# A nanobody against a microsporidian eL8/eL30/eS12/Gadd45 domain protein

The target is a ribosomal protein eL8/eL30/eS12/Gadd45 domain-containing protein from Microsporidia, possibly one domain of it: MAKKNTKETAFEDKLPLAIQTGDVLFGFKECIKSLMNQRCKMIVVSGNFPPLKRKMLEYYAYLNNNVPLYFFNGTNNDLARSCDKFYRVGVLSIIDDGEADLIPAEAA

The starting binder is a nanobody, numbered sequentially along its chain: QVQLVESGGGLVQAGGSLRLSCAASGYTSSIRIMGWFRQAPGKEREGVAAMDAGDGSALYADSVKGRFTISRDKGKNTVYLQMDSLKPEDTATYYCAAEVLSRGGITSRQWGQGTQVTVSS

Predicted complex (target, then binder):
């Protein structure tokens, strides 16, 4: 387990709590749907996510009012670890961050 | 860290044209997307046009395709919206908006103050 670093790893440390206490959707299709129905509050995308799909996510997030994207500095395997998942995670949509306080104040 | 200033709004007859400008200042290298939204009275704010800051590709709302054109100057700090064949339903406050990327890898939205466009019949 990486040691706590309030500046560099704070976001990643909060992902499991958001998943446990909030409402998070996984996968490209679910993320796009959540943006289209205006439920999405934030997108997290892995560094190796396919570029064309990433551009689509950026445009859909742009079209939604105040939906930030986090460009995770790591692969879909690394993001899966941060989510405590046994499967690869390329992209996820945060609907409700629960107790994790992940969503930037300006976006909430 | 990014400030957006719009200009070019006004009153125009149906069928006429207007050109909106949005000048960006500050950490403009952090801009990923820049474009335009509009909000008519009693309606929700909607996207009109967007331009990728890197490759200049553009996306338009269906309601304005063929009539509106987004462009930018060579410096990439000013974005324009050329609005042709204007209709009364185009009447709205037009907002410049940018998605900017912070060092933490999270984007945020920056808004201009808005400029009024009124199209009379």
């Amino acid at each position: 387990m990486a040691k706590k670093n309030t500046k560099e790893t704070a976001f990643e440390d909060k992902l499991p709590l958001a998943i446990q206490t909030g409402d998070v959707l996984f996968g490209f299709k679910e993320c796009i749907k959540s943006l289209m129905n205006q439920r999405c509050k934030m997108i997290v995308v892995s560094g190796n996510f396919p570029p064309l799909k990433r551009k689509m996510l950026e445009y859909y997030a742009y079209l939604n009012n105040n939906v930030p994207l986090y460009f995770f500095n790591g692969t879909n395997n690394d993001l899966a670890r941060s989510c405590d998942k046994f499967y690869r995670v390329g992209v996820l949509s945060i609907i409700d961050d629960g107790e994790a306080d992940l969503i930037p104040a300006e976006a909430a | 860290q990014v400030q957006l200033v719009e200009s070019g709004g006004g009153l125009v007859q149906a069928g006429g044209s207007l050109r909106l400008s949005c000048a960006a200042s500050g950490y403009t290298s952090s801009i990923r997307i820049m474009g335009w939204f509009r909000q008519a009275p009693g309606k929700e704010r909607e996207g009109v046009a967007a331009m990728d800051a890197g490759d200049g590709s553009a996306l338009y709302a269906d309601s304005v395709k063929g009539r509106f054109t987004i462009s930018r100057d060579k410096g990439k700090n000013t974005v324009y919206l050329q609005m042709d064949s204007l209709k009364p339903e185009d009447t709205a406050t037009y907002y410049c908006a940018a998605e900017v990327l912070s060092r933490g890898g999270i984007t945020s939205r920056q808004w201009g103050q808005g400029t009024q466009v009124t199209v009379s019949s």

The site has two parts. A helical stretch of the target presents Lys55, Glu58, Tyr59, Tyr62 and Leu63, mainly to the binder's CDR1, CDR2 and framework. Beside it, the target's Leu69, Tyr70 and Phe71 form a strand that pairs with CDR3.

All structures and binding effects here are computed, and none has been measured experimentally. Each round makes several swaps in the baseline, the best design so far.

## CDR1 and CDR3 across the helix and strand

Round 1 combines A97I and L101K in CDR3. The binder's Ala97 lies against the target's Tyr62 and hydrogen-bonds to it through the backbone, while Leu101 rests on the target's Phe71. Predicted affinity falls sharply, and no reliable pose emerges. Isoleucine may crowd the tyrosine, or lysine may put charge where a nonpolar contact is needed.

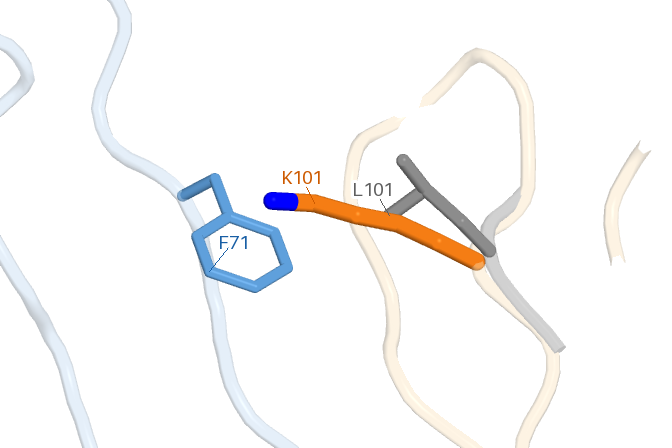
L101K near the target's Phe71, overlaid on the earlier pose, with the old side chain gray, the new one orange and target residues blue. Here and below, any dashes link polar atoms that lie close in one sampled model; a bond that most other predictions lack is treated as absent in the text.

Round 2 tries R32K, E99S and I106Y. The binder's Arg32 forms a salt bridge with the target's Glu58 and touches Phe71, Glu99 meets Tyr62, and Ile106 sits on Met42 and Tyr70. The modelled interaction gets weaker. All these contacts survive, and the new tyrosine also reaches the target's Pro104, so the contacts do not explain the loss.

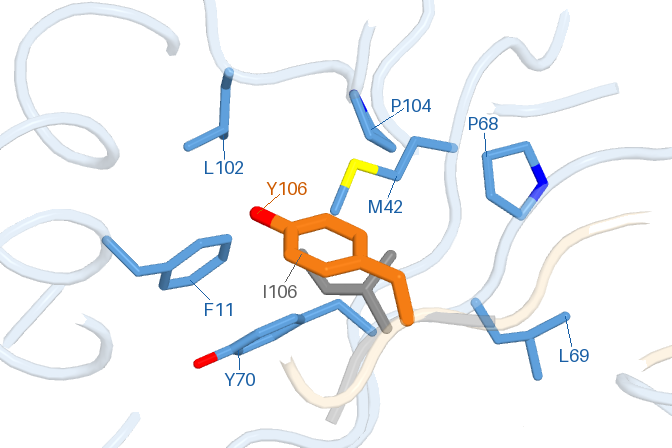
I106Y among the target's Phe11, Met42, Tyr70 and Pro104.

Round 3 brings R32W, G35L and G105Y. Besides Arg32's salt bridge, this involves two binder glycines whose backbones hydrogen-bond to the target, Gly35 to Tyr62 and Gly105 to Phe71. The calculation strongly disfavors the set and cannot place the binder with confidence. Tryptophan cannot form a salt bridge, and either glycine may lie too close to the target to accept a large side chain.

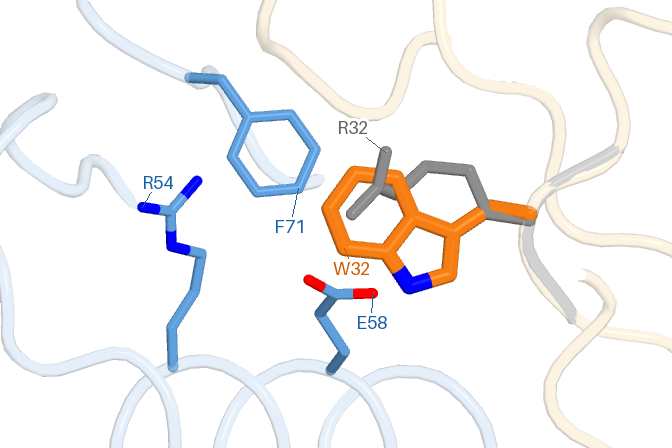
R32W, overlaid on the earlier pose, with the target's Arg54, Glu58 and Phe71.

Round 4 pairs R32K with R109Y. The binder's Arg32 engages Glu58 and Phe71, while Arg109 lies along the target's Tyr62 and Asn66 and hydrogen-bonds to the Tyr62 backbone. The predicted effect is strongly negative. Lys32 keeps both partners, and Tyr109 keeps the side-chain contacts but bonds to the backbone of the target's Val67 instead. A rigid ring may fit poorly here, although R32K could share the blame.

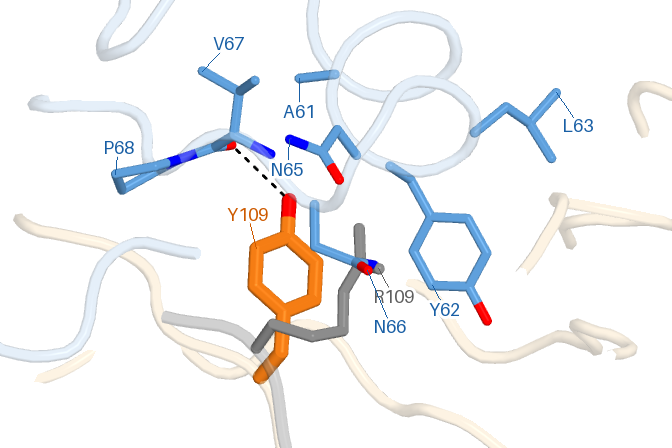
R109Y beside the target's Tyr62, Asn66 and Val67.

## CDR2 at Tyr59 and CDR3 along the strand

Round 5 introduces S57G and G104S. In CDR2, Ser57 hydrogen-bonds to the target's Lys55 and Tyr59, while Gly104 in CDR3 only grazes Tyr70. Predicted affinity rises, and both swaps enter the baseline. Gly57 retains just the backbone bond to Tyr59, Ser104 stays peripheral, and the binder's Ala50 and Leu59 now reach the target's Leu63. Removing the side chain at 57 may let CDR2 settle closer to the helix.

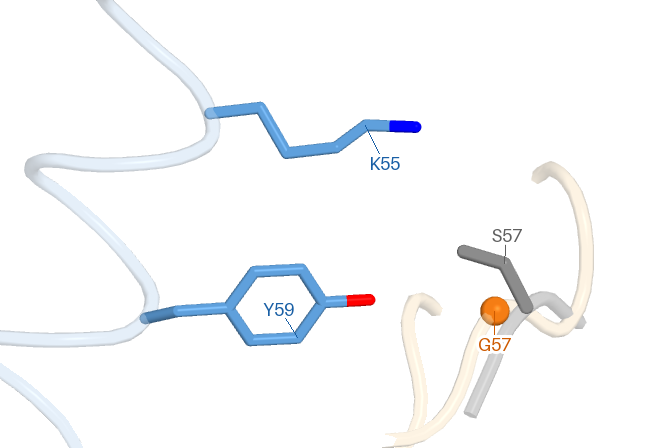
S57G next to the target's Lys55 and Tyr59.

Round 6 makes R103E and the reversion S104G. The binder's Arg103 has no lasting target contact, and Ser104 just brushes Tyr70. Predicted affinity is essentially unchanged, so the baseline stays. Neither replacement finds a new partner. Unless these swaps cancel each other, the previous gain probably owes more to Gly57 than to Ser104.

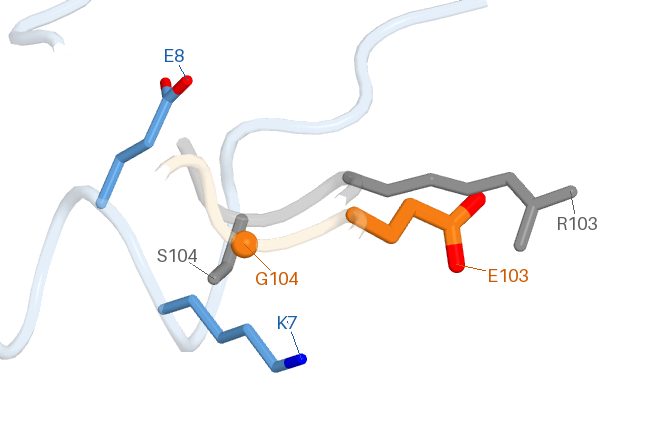
S104G and R103E, with the target's Lys7 and Glu8.

Round 7 tests G57E and I106H, at the binder's backbone bond to Tyr59 and its nonpolar contact with Met42 and Tyr70. The modelled interaction gets much weaker, with no dependable pose. Glutamate could obstruct the close approach of CDR2, and the more polar histidine could suit the hydrophobic patch poorly.

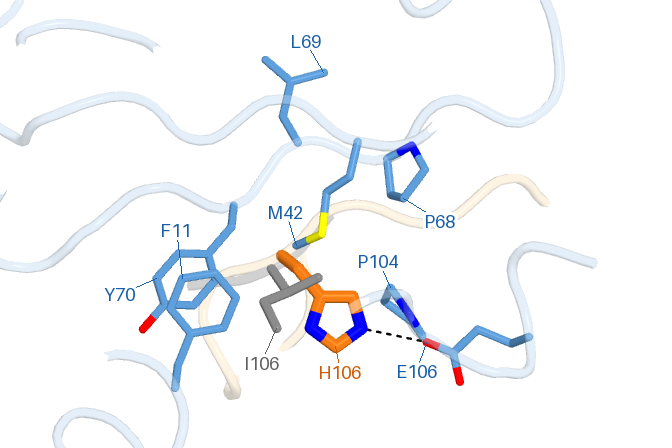
I106H amid the target's Phe11, Met42 and Tyr70.

In round 8 the swaps are L59F and T107I. The binder's Leu59 covers the target's Tyr59 and Leu63. Thr107 pairs backbone to backbone with the target's Leu69, adds a side-chain hydrogen bond to that backbone, and touches Phe71. Predicted affinity drops steeply, and the binder's placement becomes uncertain. Isoleucine lacks the hydroxyl that probably secures the strand pairing, and phenylalanine may be too large for leucine's place.

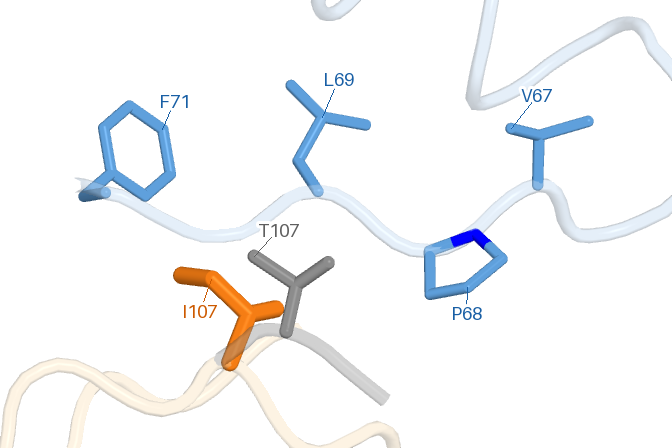
T107I alongside the target's Val67, Leu69 and Phe71.

## The surroundings of Tyr62 and Asn66

Round 9 joins S104D to R109Q. The binder's Ser104 skims Tyr70, while Arg109 contacts and hydrogen-bonds to both Tyr62 and Asn66. The pair is disfavored by the calculation. Asp104 remains marginal, and Gln109 holds Asn66 but loses Tyr62. The binder's Glu99 also comes up against the target's Glu58, so repulsion between like charges may contribute.

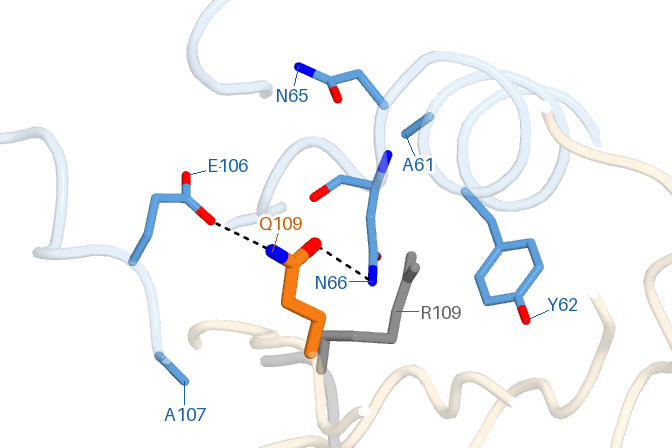
R109Q near the target's Tyr62, Asn65 and Asn66.

Round 10 applies T107Y and R109L, replacing the binder's threonine at Leu69 and its arginine at Tyr62 and Asn66. The predicted effect is heavily negative, and no trustworthy complex forms. As in round 8, losing the small hydroxyl-bearing residue at 107 may disturb the strand pairing, though neither round isolates that swap.

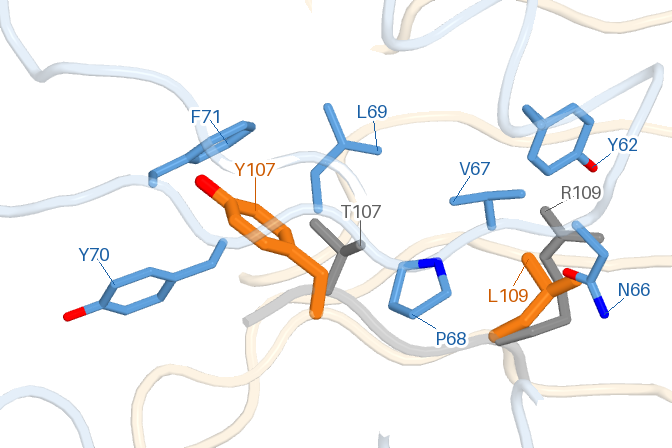
T107Y and R109L, overlaid on the earlier pose, with the target's Tyr62, Asn66, Leu69 and Phe71.

Round 11 combines M34I and E99T. The binder's Met34 hardly reaches Tyr62, whereas Glu99 lies against it. The modelled interaction gets stronger, and this design becomes the baseline. Ile34 stays marginal, but Thr99 hydrogen-bonds to the target's Asn66, and the binder's Trp36 gains a backbone bond to Tyr62, although Thr107 slips off Phe71. The new bonds are a plausible cause. Losing the acid may help too, but it does not ensure a gain, since round 2 also removes it.

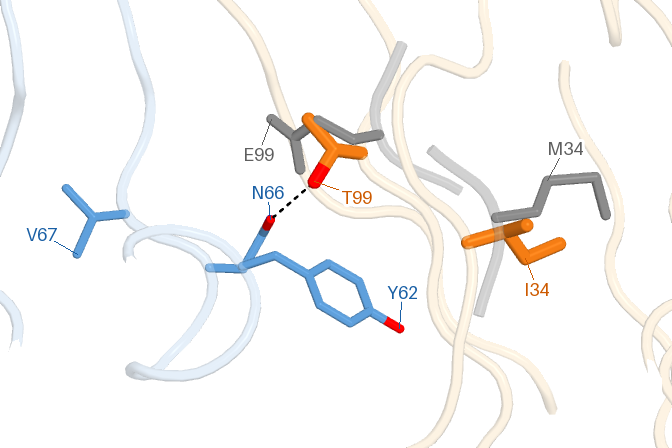
E99T and M34I around the target's Tyr62, Asn66 and Val67.

## CDR2 and the flanks of CDR3

Round 12 tries S29G and D52S. The binder's Ser29 has no stable partner, while Asp52 rests against the target's Lys55 and Tyr59, with a backbone bond to the latter. The calculation shows no real preference, and neither swap is kept. Gly29 stays clear and Ser52 only skims those two residues, suggesting that the aspartate is dispensable.

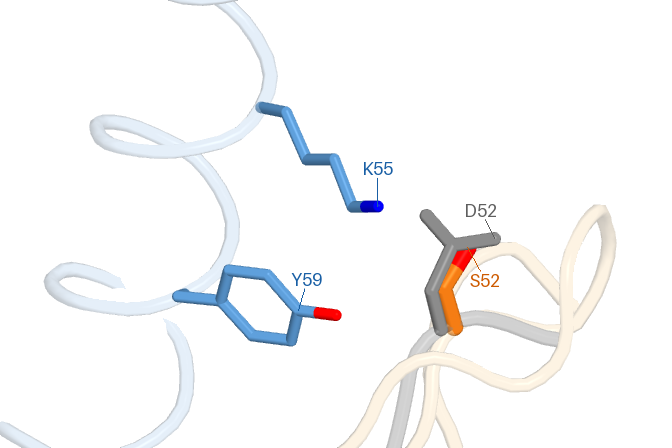
D52S facing the target's Lys55 and Tyr59.

Round 13 repeats D52S alongside A58T and R109A. The binder's Asp52 meets Lys55 and Tyr59, Ala58 grazes Tyr59, and Arg109 bonds to Tyr62 and Asn66. The predicted effect is positive, and all three join the baseline. Ser52 leans on Tyr59, Thr58 stays peripheral, and Ala109 touches only Asn66. The binder's Leu59 gains the target's Tyr60 and Thr107 regains Phe71, while Ala50 leaves Tyr59. A small residue at 109 may allow better seating, which would fit the setbacks with tyrosine, glutamine and leucine, but its share cannot be separated.

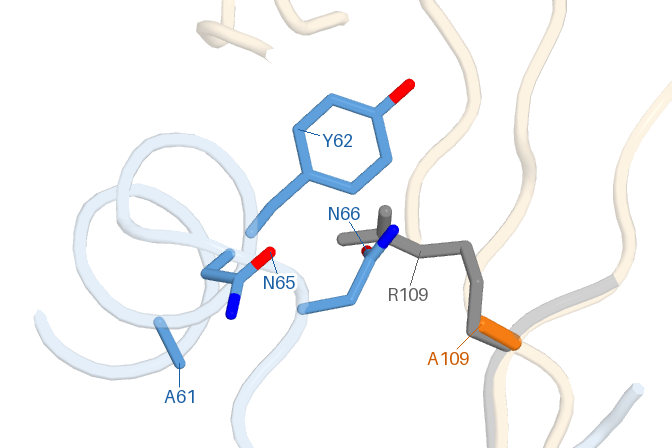
R109A by the target's Tyr62, Asn65 and Asn66.

Round 14 makes T58F and S104V at two binder residues that only brush the target, at Tyr59 and Tyr70 respectively. Predicted affinity falls a long way. Neither new side chain holds a contact, and Thr107 loses Phe71. The swaps may distort their loops, since the contacts alone hardly explain so large a loss.

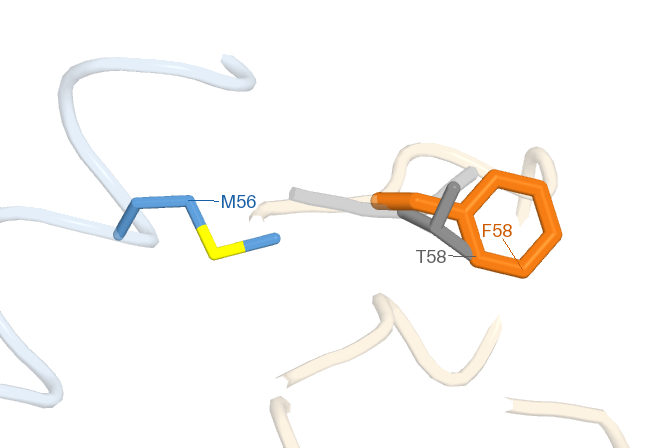
T58F with the target's Met56, the old binder overlaid on the new pose.

Round 15 pairs T58Y with I106T. The binder's Thr58 is at the edge of Tyr59, while Ile106 nestles among the target's Phe11, Met42 and Tyr70. The calculation strongly disfavors this variant. The pose moves, and neither new residue keeps a steady contact. Threonine may be too small and polar for the patch, although an aromatic at 58 also accompanies the previous loss.

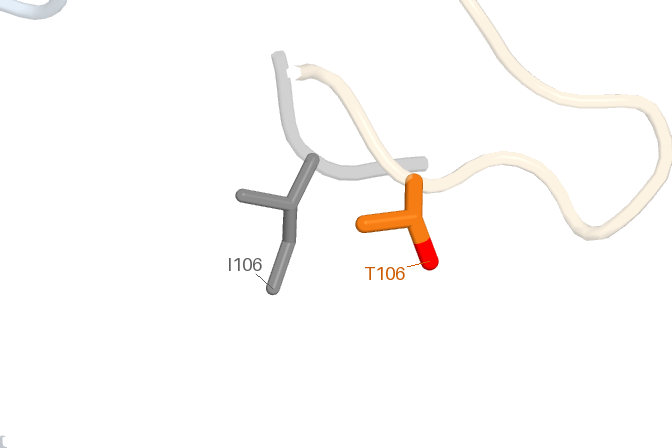
I106T, with the old binder overlaid on the new pose and no target residue near enough to draw.

Round 16 combines G35L with the reversion S52D. The binder's Gly35 makes its backbone bond to Tyr62, and Ser52 touches Tyr59. The modelled interaction becomes far weaker, without a credible pose. Because earlier baselines accommodate Asp52, and round 3 also loses its pose with Leu35, crowding of Tyr62 is the likelier cause.

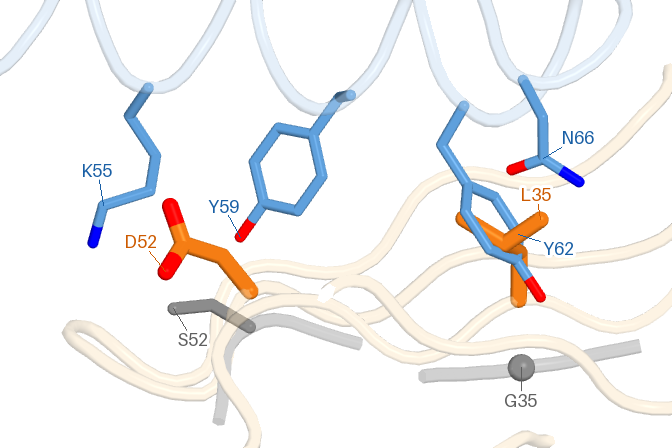
S52D and G35L, overlaid on the earlier pose, with the target's Lys55, Tyr59, Tyr62 and Asn66.

Round 17 brings S52T, R103Y and A109M. The binder's Ser52 contacts Tyr59, Arg103 has no regular partner, and Ala109 touches Asn66. Predicted affinity falls markedly. Thr52 adds Lys55, Met109 adds Tyr62, and Tyr103 stays free, but the binder's Phe37 loses the target's Asn65. Renewed bulk at 109 may push the framework away, though the three swaps are not tested apart.

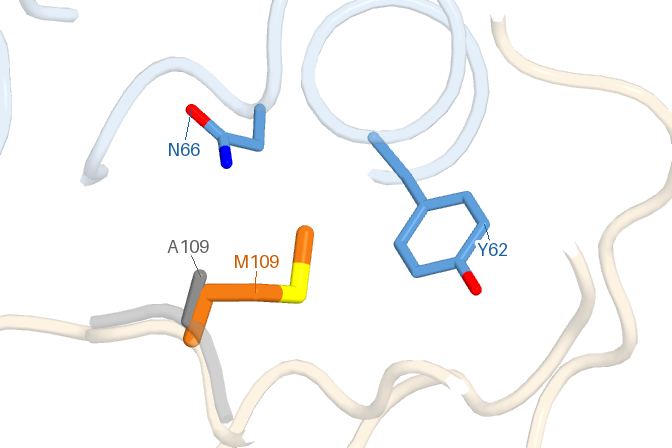
A109M against the target's Tyr62 and Asn66.

## The complete interface

The best design comes from round 13 and carries M34I, D52S, S57G, A58T, E99T, G104S and R109A. Its modelled interface is confident, and its predicted affinity is far above that of the start.

Its sequence is: QVQLVESGGGLVQAGGSLRLSCAASGYTSSIRIIGWFRQAPGKEREGVAAMSAGDGGTLYADSVKGRFTISRDKGKNTVYLQMDSLKPEDTATYYCAATVLSRSGITSAQWGQGTQVTVSS

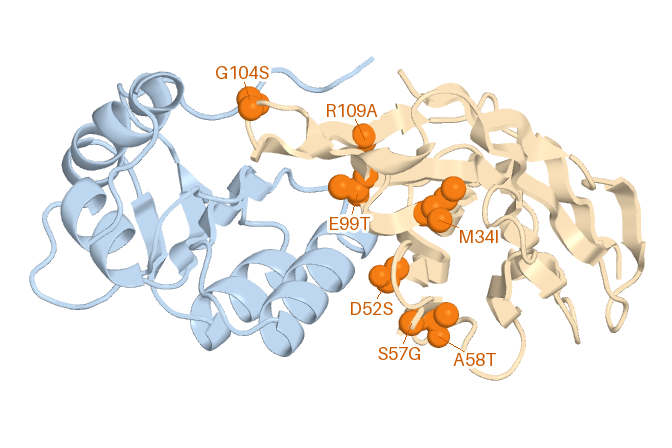
The final complex, with the target pale blue, the binder pale orange and side chains that differ from the start as orange spheres.

The predictions favor a binder that fits closely around the target's Tyr62. Small residues, Gly35 and Ala97, join Trp36 in making backbone hydrogen bonds to it, while Ile33, Phe37 and Ala50 supply nonpolar contact. Toward the target's Tyr59, the favored CDR2 has a compact Ser52 and Gly57, with Leu59 spanning Tyr59, Tyr60 and Leu63. The binder's Arg32 and Asp55 provide opposite charges for the target's Glu58 and Lys55.

Along the target's strand, the calculation favors backbone pairing through the binder's Gly105 and Thr107, with the threonine hydroxyl bonding to the Leu69 backbone. Aliphatic side chains complete the fit, Leu101 on Phe71 and Ile106 on Phe11, Met42 and Tyr70. Near the target's Asn66, the preferred design has small, uncharged residues at binder positions 99 and 109.

The changes to avoid, by these predictions, are bulk at binder positions 35, 97 and 105, aromatics at 58, polar or aromatic replacements for Ile106, and loss of Thr107. Each is inferred from combined swaps, but together they suggest that close fit matters more to this target than additional side-chain contacts.